Student: The target is a DUF7882 domain-containing protein from Leifsonia xyli, possibly just one domain of it, and the binder is a nanobody.

Target sequence: MGTLQIGSTARIELDDMELEQLRVAMGVKLRCREMFAVSWTEQTQRGASEQSVLVGPGQPLLFSFDSCERPKTDRARVGELLGAASTLSGMRIETSPKPVRRSTRTDVGAAR

Starting nanobody: EVQLVESGGGLVQTGDSLRLSCAASGSISGIDMIAWFRQAPGKQRELVARVYLEYAAIYADFAKVRFTISRDTAKQTVYLQMSSLRPEDTAVYYCAVPLSSERYWGQGTQVTVSS

Structure prediction before any mutation:
């Protein structure tokens, strides 16, 4: 599992494939000097919680990939993200389910 | 700096099709987004469509069904294919590039749709 960190306020776990598509799509939007919303569902003890954040030029974004192998660009998924960025909800992040028997660190260590 | 030249406008009848071209004087391979706008007499300039590289095209509601934006990097050109034209599509059509803190516009091409 990789992570996307948006400023100091959001840290989102997702698979490396989705992370790469977000990196490409967000890069395009920011090079165009466009602001856009990013949204995702976060599971809490009280159930699902909808999260949303505005991303704009100058905001630090950190893309931390789990594997050394680069995921391929999925042009269709990048296109979906860019299309969604013009909506109120913005780019919809597909988060990974929380592992039951494996943690992110355990998964990485086990794969070595 | 990119210079933009629109062409392909003209006088047509309701129901006709036109293809507008936007030629850039530099390479468009490094330009992430190119857009078409239009301005009818006495109205504000409005977005028609925009294209992000080879990934996505985004349209205004009035254009979603009848217009198609496309990009040909080899020819340094962006196209707007317009079909089922209506008199309310009468306007000057501009292409635009949002570079840096500026937006560069072409001189525009006139489209006139008679009934």
């Amino acid at each position: 599992m990789g992570t996307l960190q948006i400023g100091s306020t959001a840290r989102i776990e997702l698979d490396d494939m989705e992370l790469e598509q977000l990196r490409v799509a967000m890069g395009v939007k920011l090079r165009c000097r466009e602001m856009f919303a990013v949204s995702w569902t976060e599971q809490t003890q009280r159930g699902a919680s909808e999260q949303s954040v505005l991303v704009g030029p100058g905001q630090p974004l950190l893309f931390s990939f789990d594997s050394c192998e680069r995921p391929k660009t999925d042009r269709a998924r990048v296109g979906e993200l860019l299309g969604a960025a013009s909506t109120l909800s913005g780019m919809r992040i597909e988060t990974s389910p929380k592992p039951v028997r494996r943690s992110t660190r355990t998964d990485v260590g086990a794969a070595r | 700096e990119v210079q933009l030249v629109e062409s392909g406008g003209g006088l047509v009848q309701t129901g006709d099709s036109l293809r507008l071209s936007c030629a850039a004087s530099g390479s468009i391979s490094g330009i992430d987004m190119i857009a078409w706008f239009r301005q009818a007499p006495g109205k504000q300039r409005e977005l028609v469509a925009r294209v992000y590289l080879e990934y996505a095209a985004i349209y205004a509601d009035f254009a979603k069904v009848r217009f198609t934006i496309s990009r040909d990097t080899a020819k340094q050109t962006v196209y707007l294919q317009m079909s089922s034209l209506r008199p309310e599509d009468t306007a000057v059509y501009y292409c635009a590039v949002p570079l840096s803190s500026e937006r560069y516009w072409g001189q525009g091409t006139q489209v006139t749709v008679s009934s």

Where is the site?

Tutor: It is mostly helical, spanning target Val24 to Cys32 and Arg75 to Ser86, with Arg33, Glu34 and Thr73 in loops. Numbering is sequential along each chain. All structures and outcomes here are model predictions, and experiments might show different effects on binding.

Student: The first mutant combines A56L and S101D. Binder Ala56 in CDR2 rests against target Gly79 and Leu82, while Ser101 in CDR3 has no steady contact. What happens?

Tutor: The modelled interface deteriorates. Asp101 forms a salt bridge with target Arg33, but Leu56 keeps only Leu82. Leucine may be too bulky there, though either mutation could be responsible.

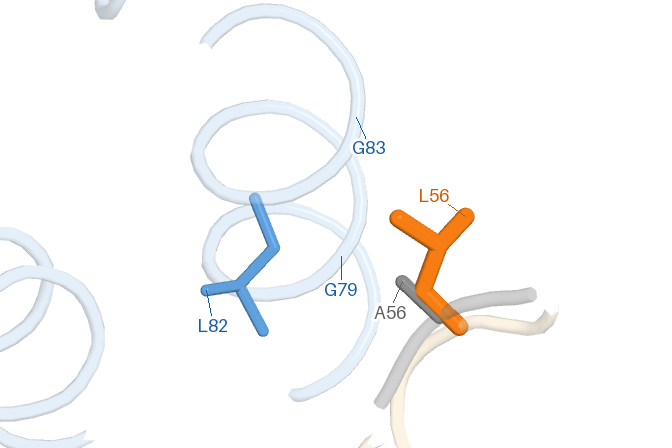
A56L beside target Gly79, Leu82 and Gly83, with the old side chain gray, the new one orange and target residues blue. In every panel, a dashed line is a polar contact in that particular model; some don't hold up in repeat predictions, and the text doesn't count them.

Student: What about R50W with I58D, both in CDR2? Arg50 sits near the like-charged target Lys29, and Ile58 lies against target Gly83 and Ser86.

Tutor: The modelled interface deteriorates sharply, and the nanobody cannot be placed reliably. A bulky ring at 50 or a charge replacing hydrophobic packing at 58 could each be disruptive.

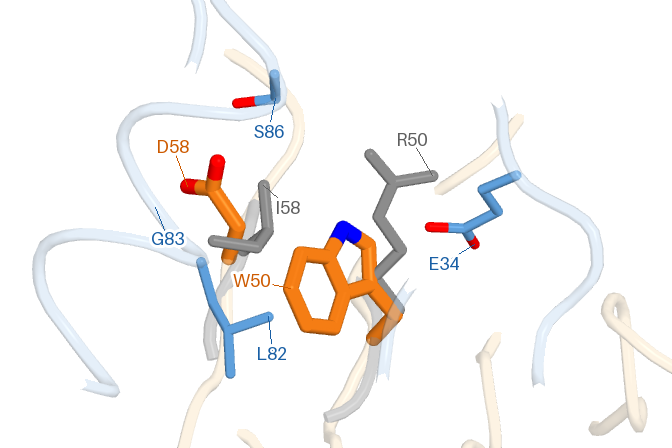
R50W and I58D laid onto the earlier pose, near target Glu34, Leu82, Gly83 and Ser86.

Student: And A56Q alone, changing the alanine against target Gly79 and Leu82?

Tutor: There is a large deterioration, again without a dependable pose. A long polar side chain probably fits poorly so close to the helix.

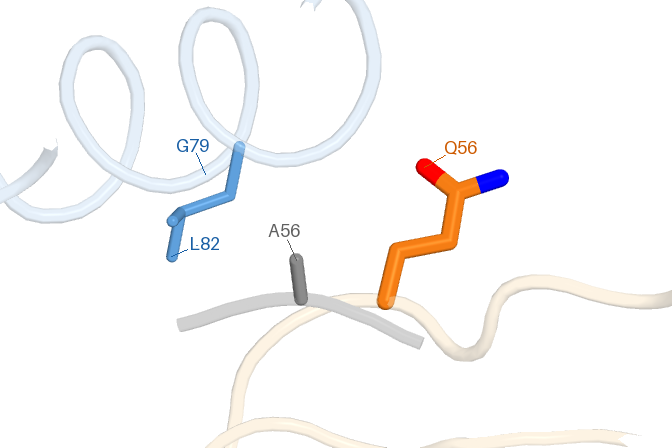
A56Q with target Gly79 and Leu82.

Student: A56P changes that same alanine, alongside L99Y in CDR3, where leucine has no steady contact.

Tutor: The modelled interface deteriorates, and the placement is uncertain. Proline could distort CDR2, though Tyr99 may contribute. All three replacements of Ala56 are consistent with a snug spot suited to alanine.

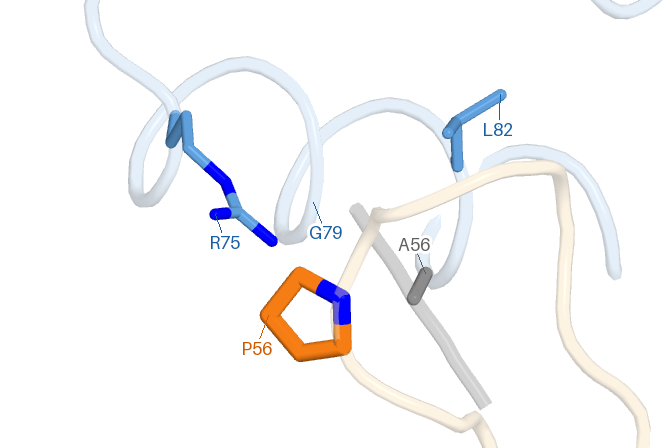
A56P with target Arg75, Gly79 and Leu82.

Student: In CDR1, Asp32 packs against target Arg31 and forms a salt bridge with it. How does D32Q fare?

Tutor: The modelled interface improves, making this the working design. Gln32 gives up the salt bridge but lies against both Arg31 and Cys32 of the target. Its longer reach may be what helps.

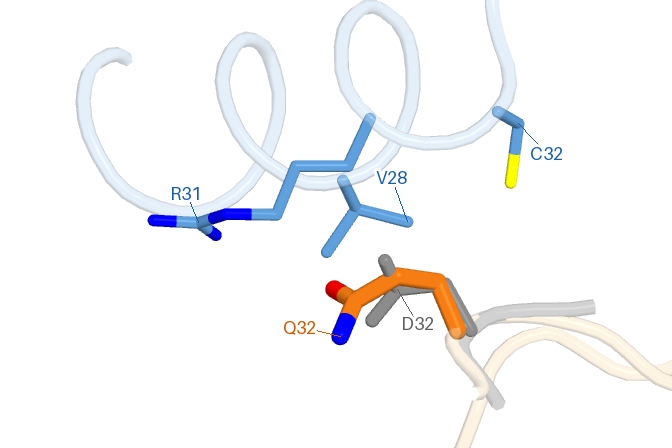
D32Q with target Val28, Arg31 and Cys32.

Student: Next come I34L and S101L. Binder Ile34 in CDR1 has no steady contact, and Ser101 now grazes target Arg33.

Tutor: Here the modelled interface deteriorates. Both leucines leave those contacts as they were, while binder Arg50 trades a hydrogen bond to target Ser86 for a salt bridge with target Glu34. The contacts offer no clear explanation.

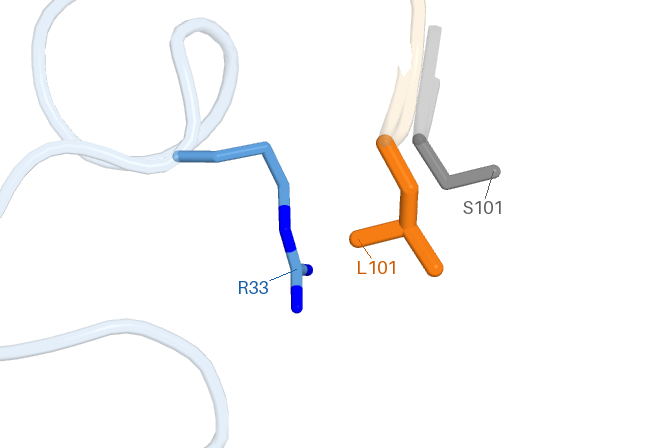
S101L beside target Arg33.

Student: What about E54D with P98S? Glu54 in CDR2 now packs and forms a salt bridge with target Arg75, and Pro98 in CDR3 brushes target Cys32.

Tutor: The modelled interface improves, and both mutations join the working design. Asp54 keeps the salt bridge and adds a backbone hydrogen bond to Arg75, while Ser98 still brushes Cys32. Binder Ile58 gains target Leu82, Ser101 settles against target Arg33, and Arg103 pairs with target Glu34. Meanwhile, binder Tyr55 loses target Val24, and Ala56 loses Gly79 and Leu82. Removing proline may let CDR3 settle differently, but neither mutation can be credited alone.

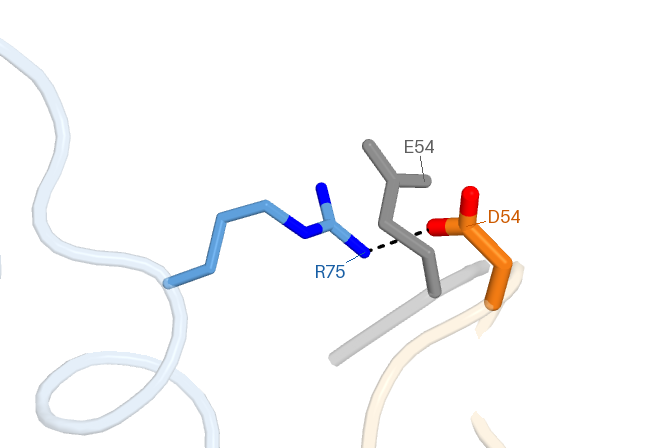
E54D beside target Arg75.

Student: Then I58Y and S101Y? Ile58 touches target Leu82 and Gly83, while Ser101 lies against target Arg33 and hydrogen-bonds to the backbone of Arg31.

Tutor: The modelled interface holds level, so the working design stays. Tyr58 leaves Leu82 and covers target Gly83, Ser86 and Thr87. Tyr101 packs against both arginines, with a backbone hydrogen bond to Arg33. Binder Gln32 also bonds to Arg31, and Tyr55 reaches target Gly79. The gains may merely offset what is lost.

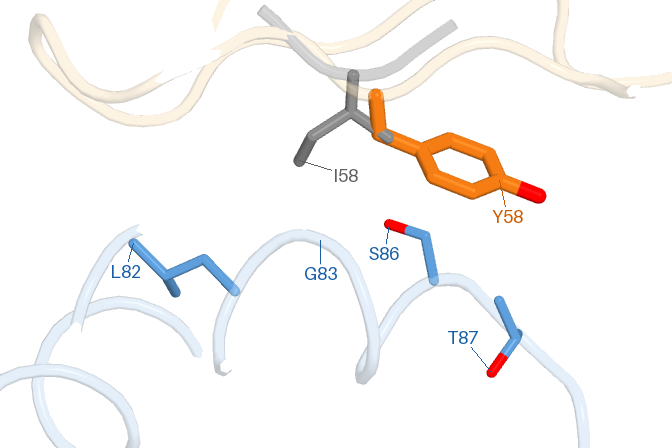
I58Y with target Leu82, Gly83, Ser86 and Thr87.

Student: What does S98R do, given that the serine only skims target Cys32?

Tutor: The modelled interface deteriorates. Arg98 packs against Cys32, but binder Ser101 loses its packing on target Arg33, and Arg103 loses its salt bridge with target Glu34. The large side chain probably displaces the rest of CDR3.

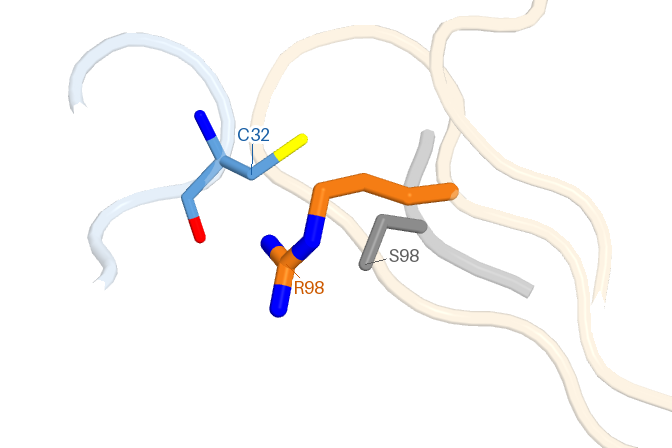
S98R beside target Cys32.

Student: Consider L53D with Y55T in CDR2. Leu53 grazes target Val28, and Tyr55 lies against target Arg75, Val78 and Leu82.

Tutor: The deterioration is large. The nanobody adopts another pose, in which neither new residue has a steady contact. Losing the ring probably removes a hydrophobic anchor, though a charge near Val28 could also hurt.

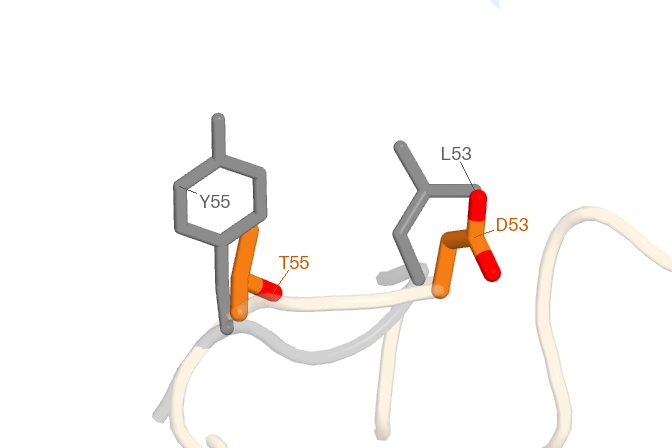
Y55T and L53D, with the old binder laid onto the new pose and no target residue close enough to draw.

Student: And Q32N with R103E? Gln32 now lightly touches target Arg31 and Cys32, and Arg103 in CDR3 has its salt bridge with target Glu34.

Tutor: The modelled interface deteriorates. Asn32 packs and hydrogen-bonds with Arg31, but Glu103 has no steady contact. Reversing the charge facing Glu34 is the likelier cause.

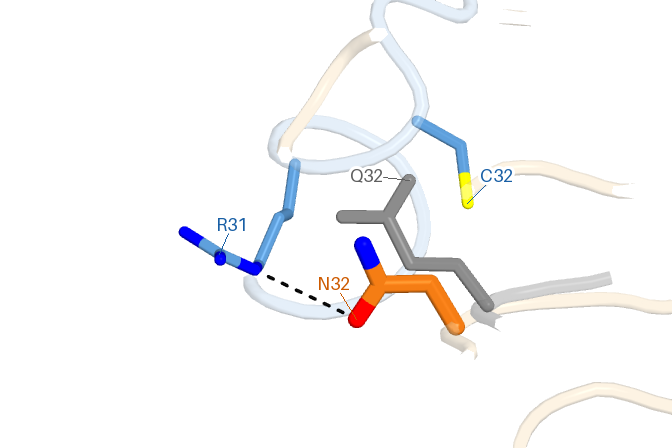
Q32N with target Arg31 and Cys32.

Student: What about R50A with D54G? Arg50 is near target Lys29, and Asp54 holds target Arg75 through a salt bridge and a backbone hydrogen bond.

Tutor: This mutant's modelled interface deteriorates greatly. Ala50 has no steady contact, Gly54 only brushes Arg75, and binder Ile58 loses target Leu82. Any relief of repulsion from Lys29 seems outweighed, perhaps by lost support at 50 or a floppier loop at 54.

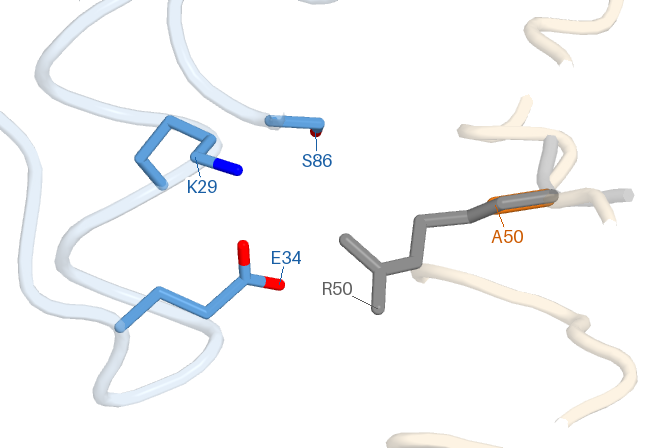
R50A with target Lys29, Glu34 and Ser86.

Student: R103V alone changes the arginine paired with target Glu34. What follows?

Tutor: The modelled interface deteriorates. Val103 merely grazes target Cys32 and cannot form the salt bridge. Together with the R103E result, this suggests that the positive charge matters.

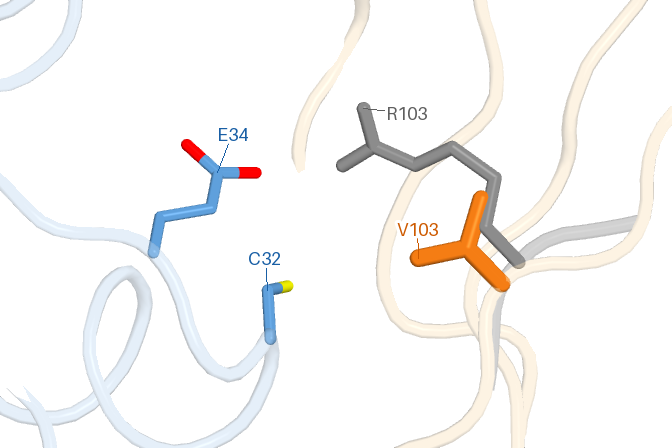
R103V with target Cys32 and Glu34.

Student: Next are Q32L and Y55M. Gln32 skims target Arg31 and Cys32, while Tyr55 covers target Arg75, Val78 and Leu82.

Tutor: Overall, the modelled interface deteriorates. Leu32 packs against Arg31 and Cys32, and binder Leu53 against target Val28. Met55, however, touches only target Val78 and Gly79. A flexible chain may be a poor substitute for the broad ring, though Leu32 could share the blame.

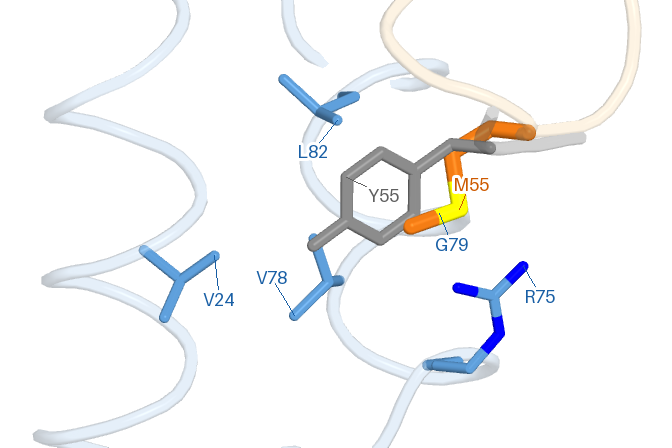
Y55M with target Val24, Arg75, Val78, Gly79 and Leu82.

Student: How about D54N with S100R? Asp54 has its salt bridge and backbone hydrogen bond to target Arg75, and Ser100 in CDR3 has no steady contact.

Tutor: The modelled interface improves, and the working design takes both mutations. Asn54 keeps only the backbone hydrogen bond, and Arg100 has no steady partner. The contacts do not explain the gain, but the salt bridge appears dispensable.

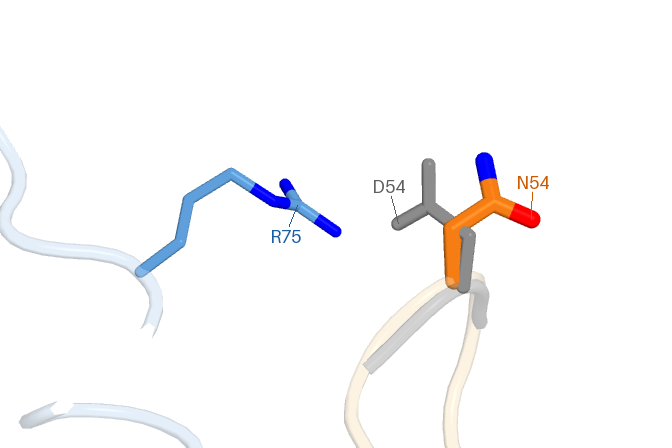
D54N beside target Arg75.

Student: Then Q32D with N54D? Gln32 brushes target Arg31 and Cys32, and Asn54 has that backbone bond to target Arg75.

Tutor: The modelled interface is essentially unchanged, and neither mutation is kept. Asp32 packs and pairs with Arg31, while Asp54 adds a salt bridge to its backbone bond with Arg75. Exposed salt bridges may barely repay the cost of shedding water.

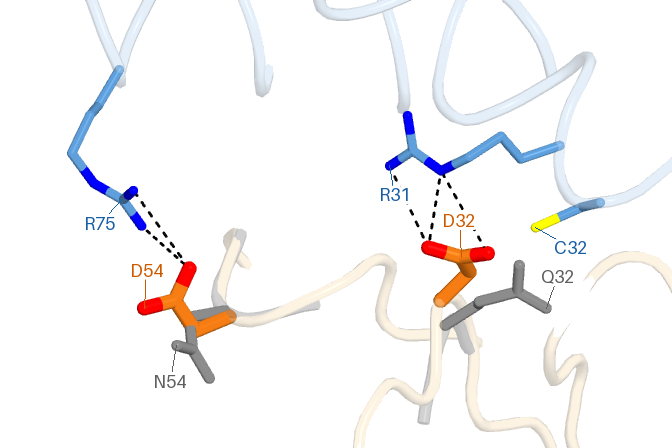
Q32D and N54D with target Arg31, Cys32 and Arg75.

Student: And Q32D with N54E, starting from those same contacts?

Tutor: Again the modelled interface holds steady, so the working design stands. Asp32 forms its salt bridge with target Arg31, Glu54 only skims Arg75, and binder Tyr55 gains target Gly79. Both positions seem to tolerate several polar residues, so the earlier benefit of glutamine may depend on its surroundings.

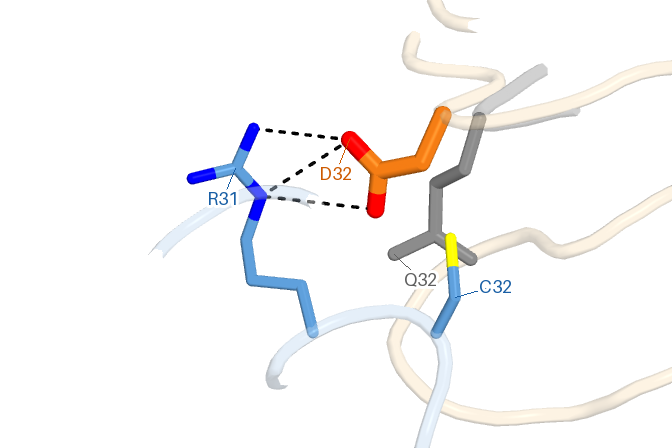
Q32D with target Arg31 and Cys32.

Student: What about N54Y with I58W? Asn54 makes its backbone bond to target Arg75, and Ile58 rests against target Leu82 and Gly83.

Tutor: The modelled interface deteriorates. Tyr54 keeps the backbone bond, and binder Gln32 packs against target Cys32. Trp58 hydrogen-bonds to the backbone of Gly83 and lies against Gly83 and Ser86, but leaves Leu82. Tyr58 also left Leu82 without a net penalty, so the bulk of Trp58 or Tyr54 may matter more.

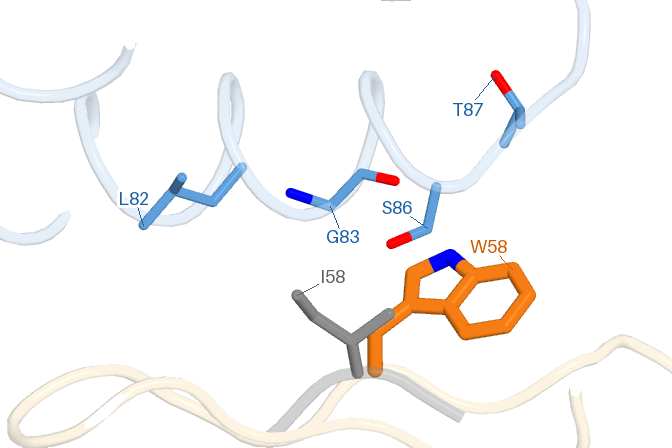
I58W with target Leu82, Gly83, Ser86 and Thr87.

Student: Which design comes out best?

Tutor: The one carrying D32Q, E54N, P98S and S100R relative to the start. Its modelled interface is greatly improved, though predicted with only moderate confidence.

Final sequence: EVQLVESGGGLVQTGDSLRLSCAASGSISGIQMIAWFRQAPGKQRELVARVYLNYAAIYADFAKVRFTISRDTAKQTVYLQMSSLRPEDTAVYYCAVSLRSERYWGQGTQVTVSS

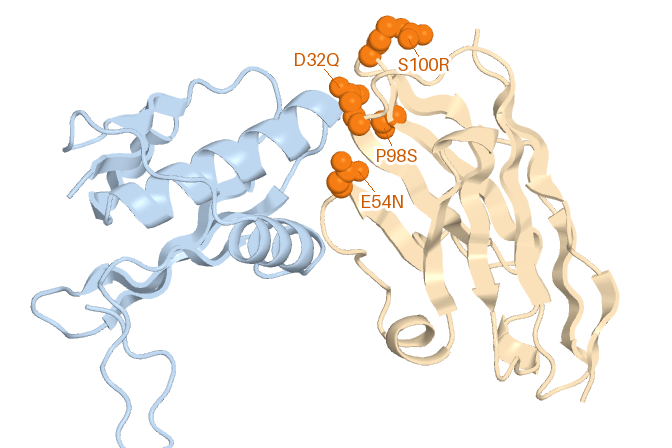
The final complex, with the target pale blue, the binder pale orange and side chains that differ from the start as orange spheres.

Student: So what does this target want from a binder?

Tutor: The predictions favor an aromatic core in CDR2. Binder Tyr52, never varied, packs against target Val28, Lys29, Cys32, Glu34 and Leu82, and hydrogen-bonds to Lys29 and Glu34. Tyr55 covers target Arg75, Val78 and Leu82, while Ile58 adds hydrophobic contact with Leu82 and Gly83.

They also favor positive charge facing target Glu34, supplied by binder Arg103 and by Arg50, despite nearby target Lys29. Binder Ser101 makes backbone hydrogen bonds with target Arg31 and Arg33. Polar residues suit binder positions 32 and 54, with no need for a salt bridge. The changes to avoid are enlarging Ala56, putting arginine at 98 and removing the charge at 103. Judging from paired mutations, replacing Arg50 or the ring at 55 also looks risky.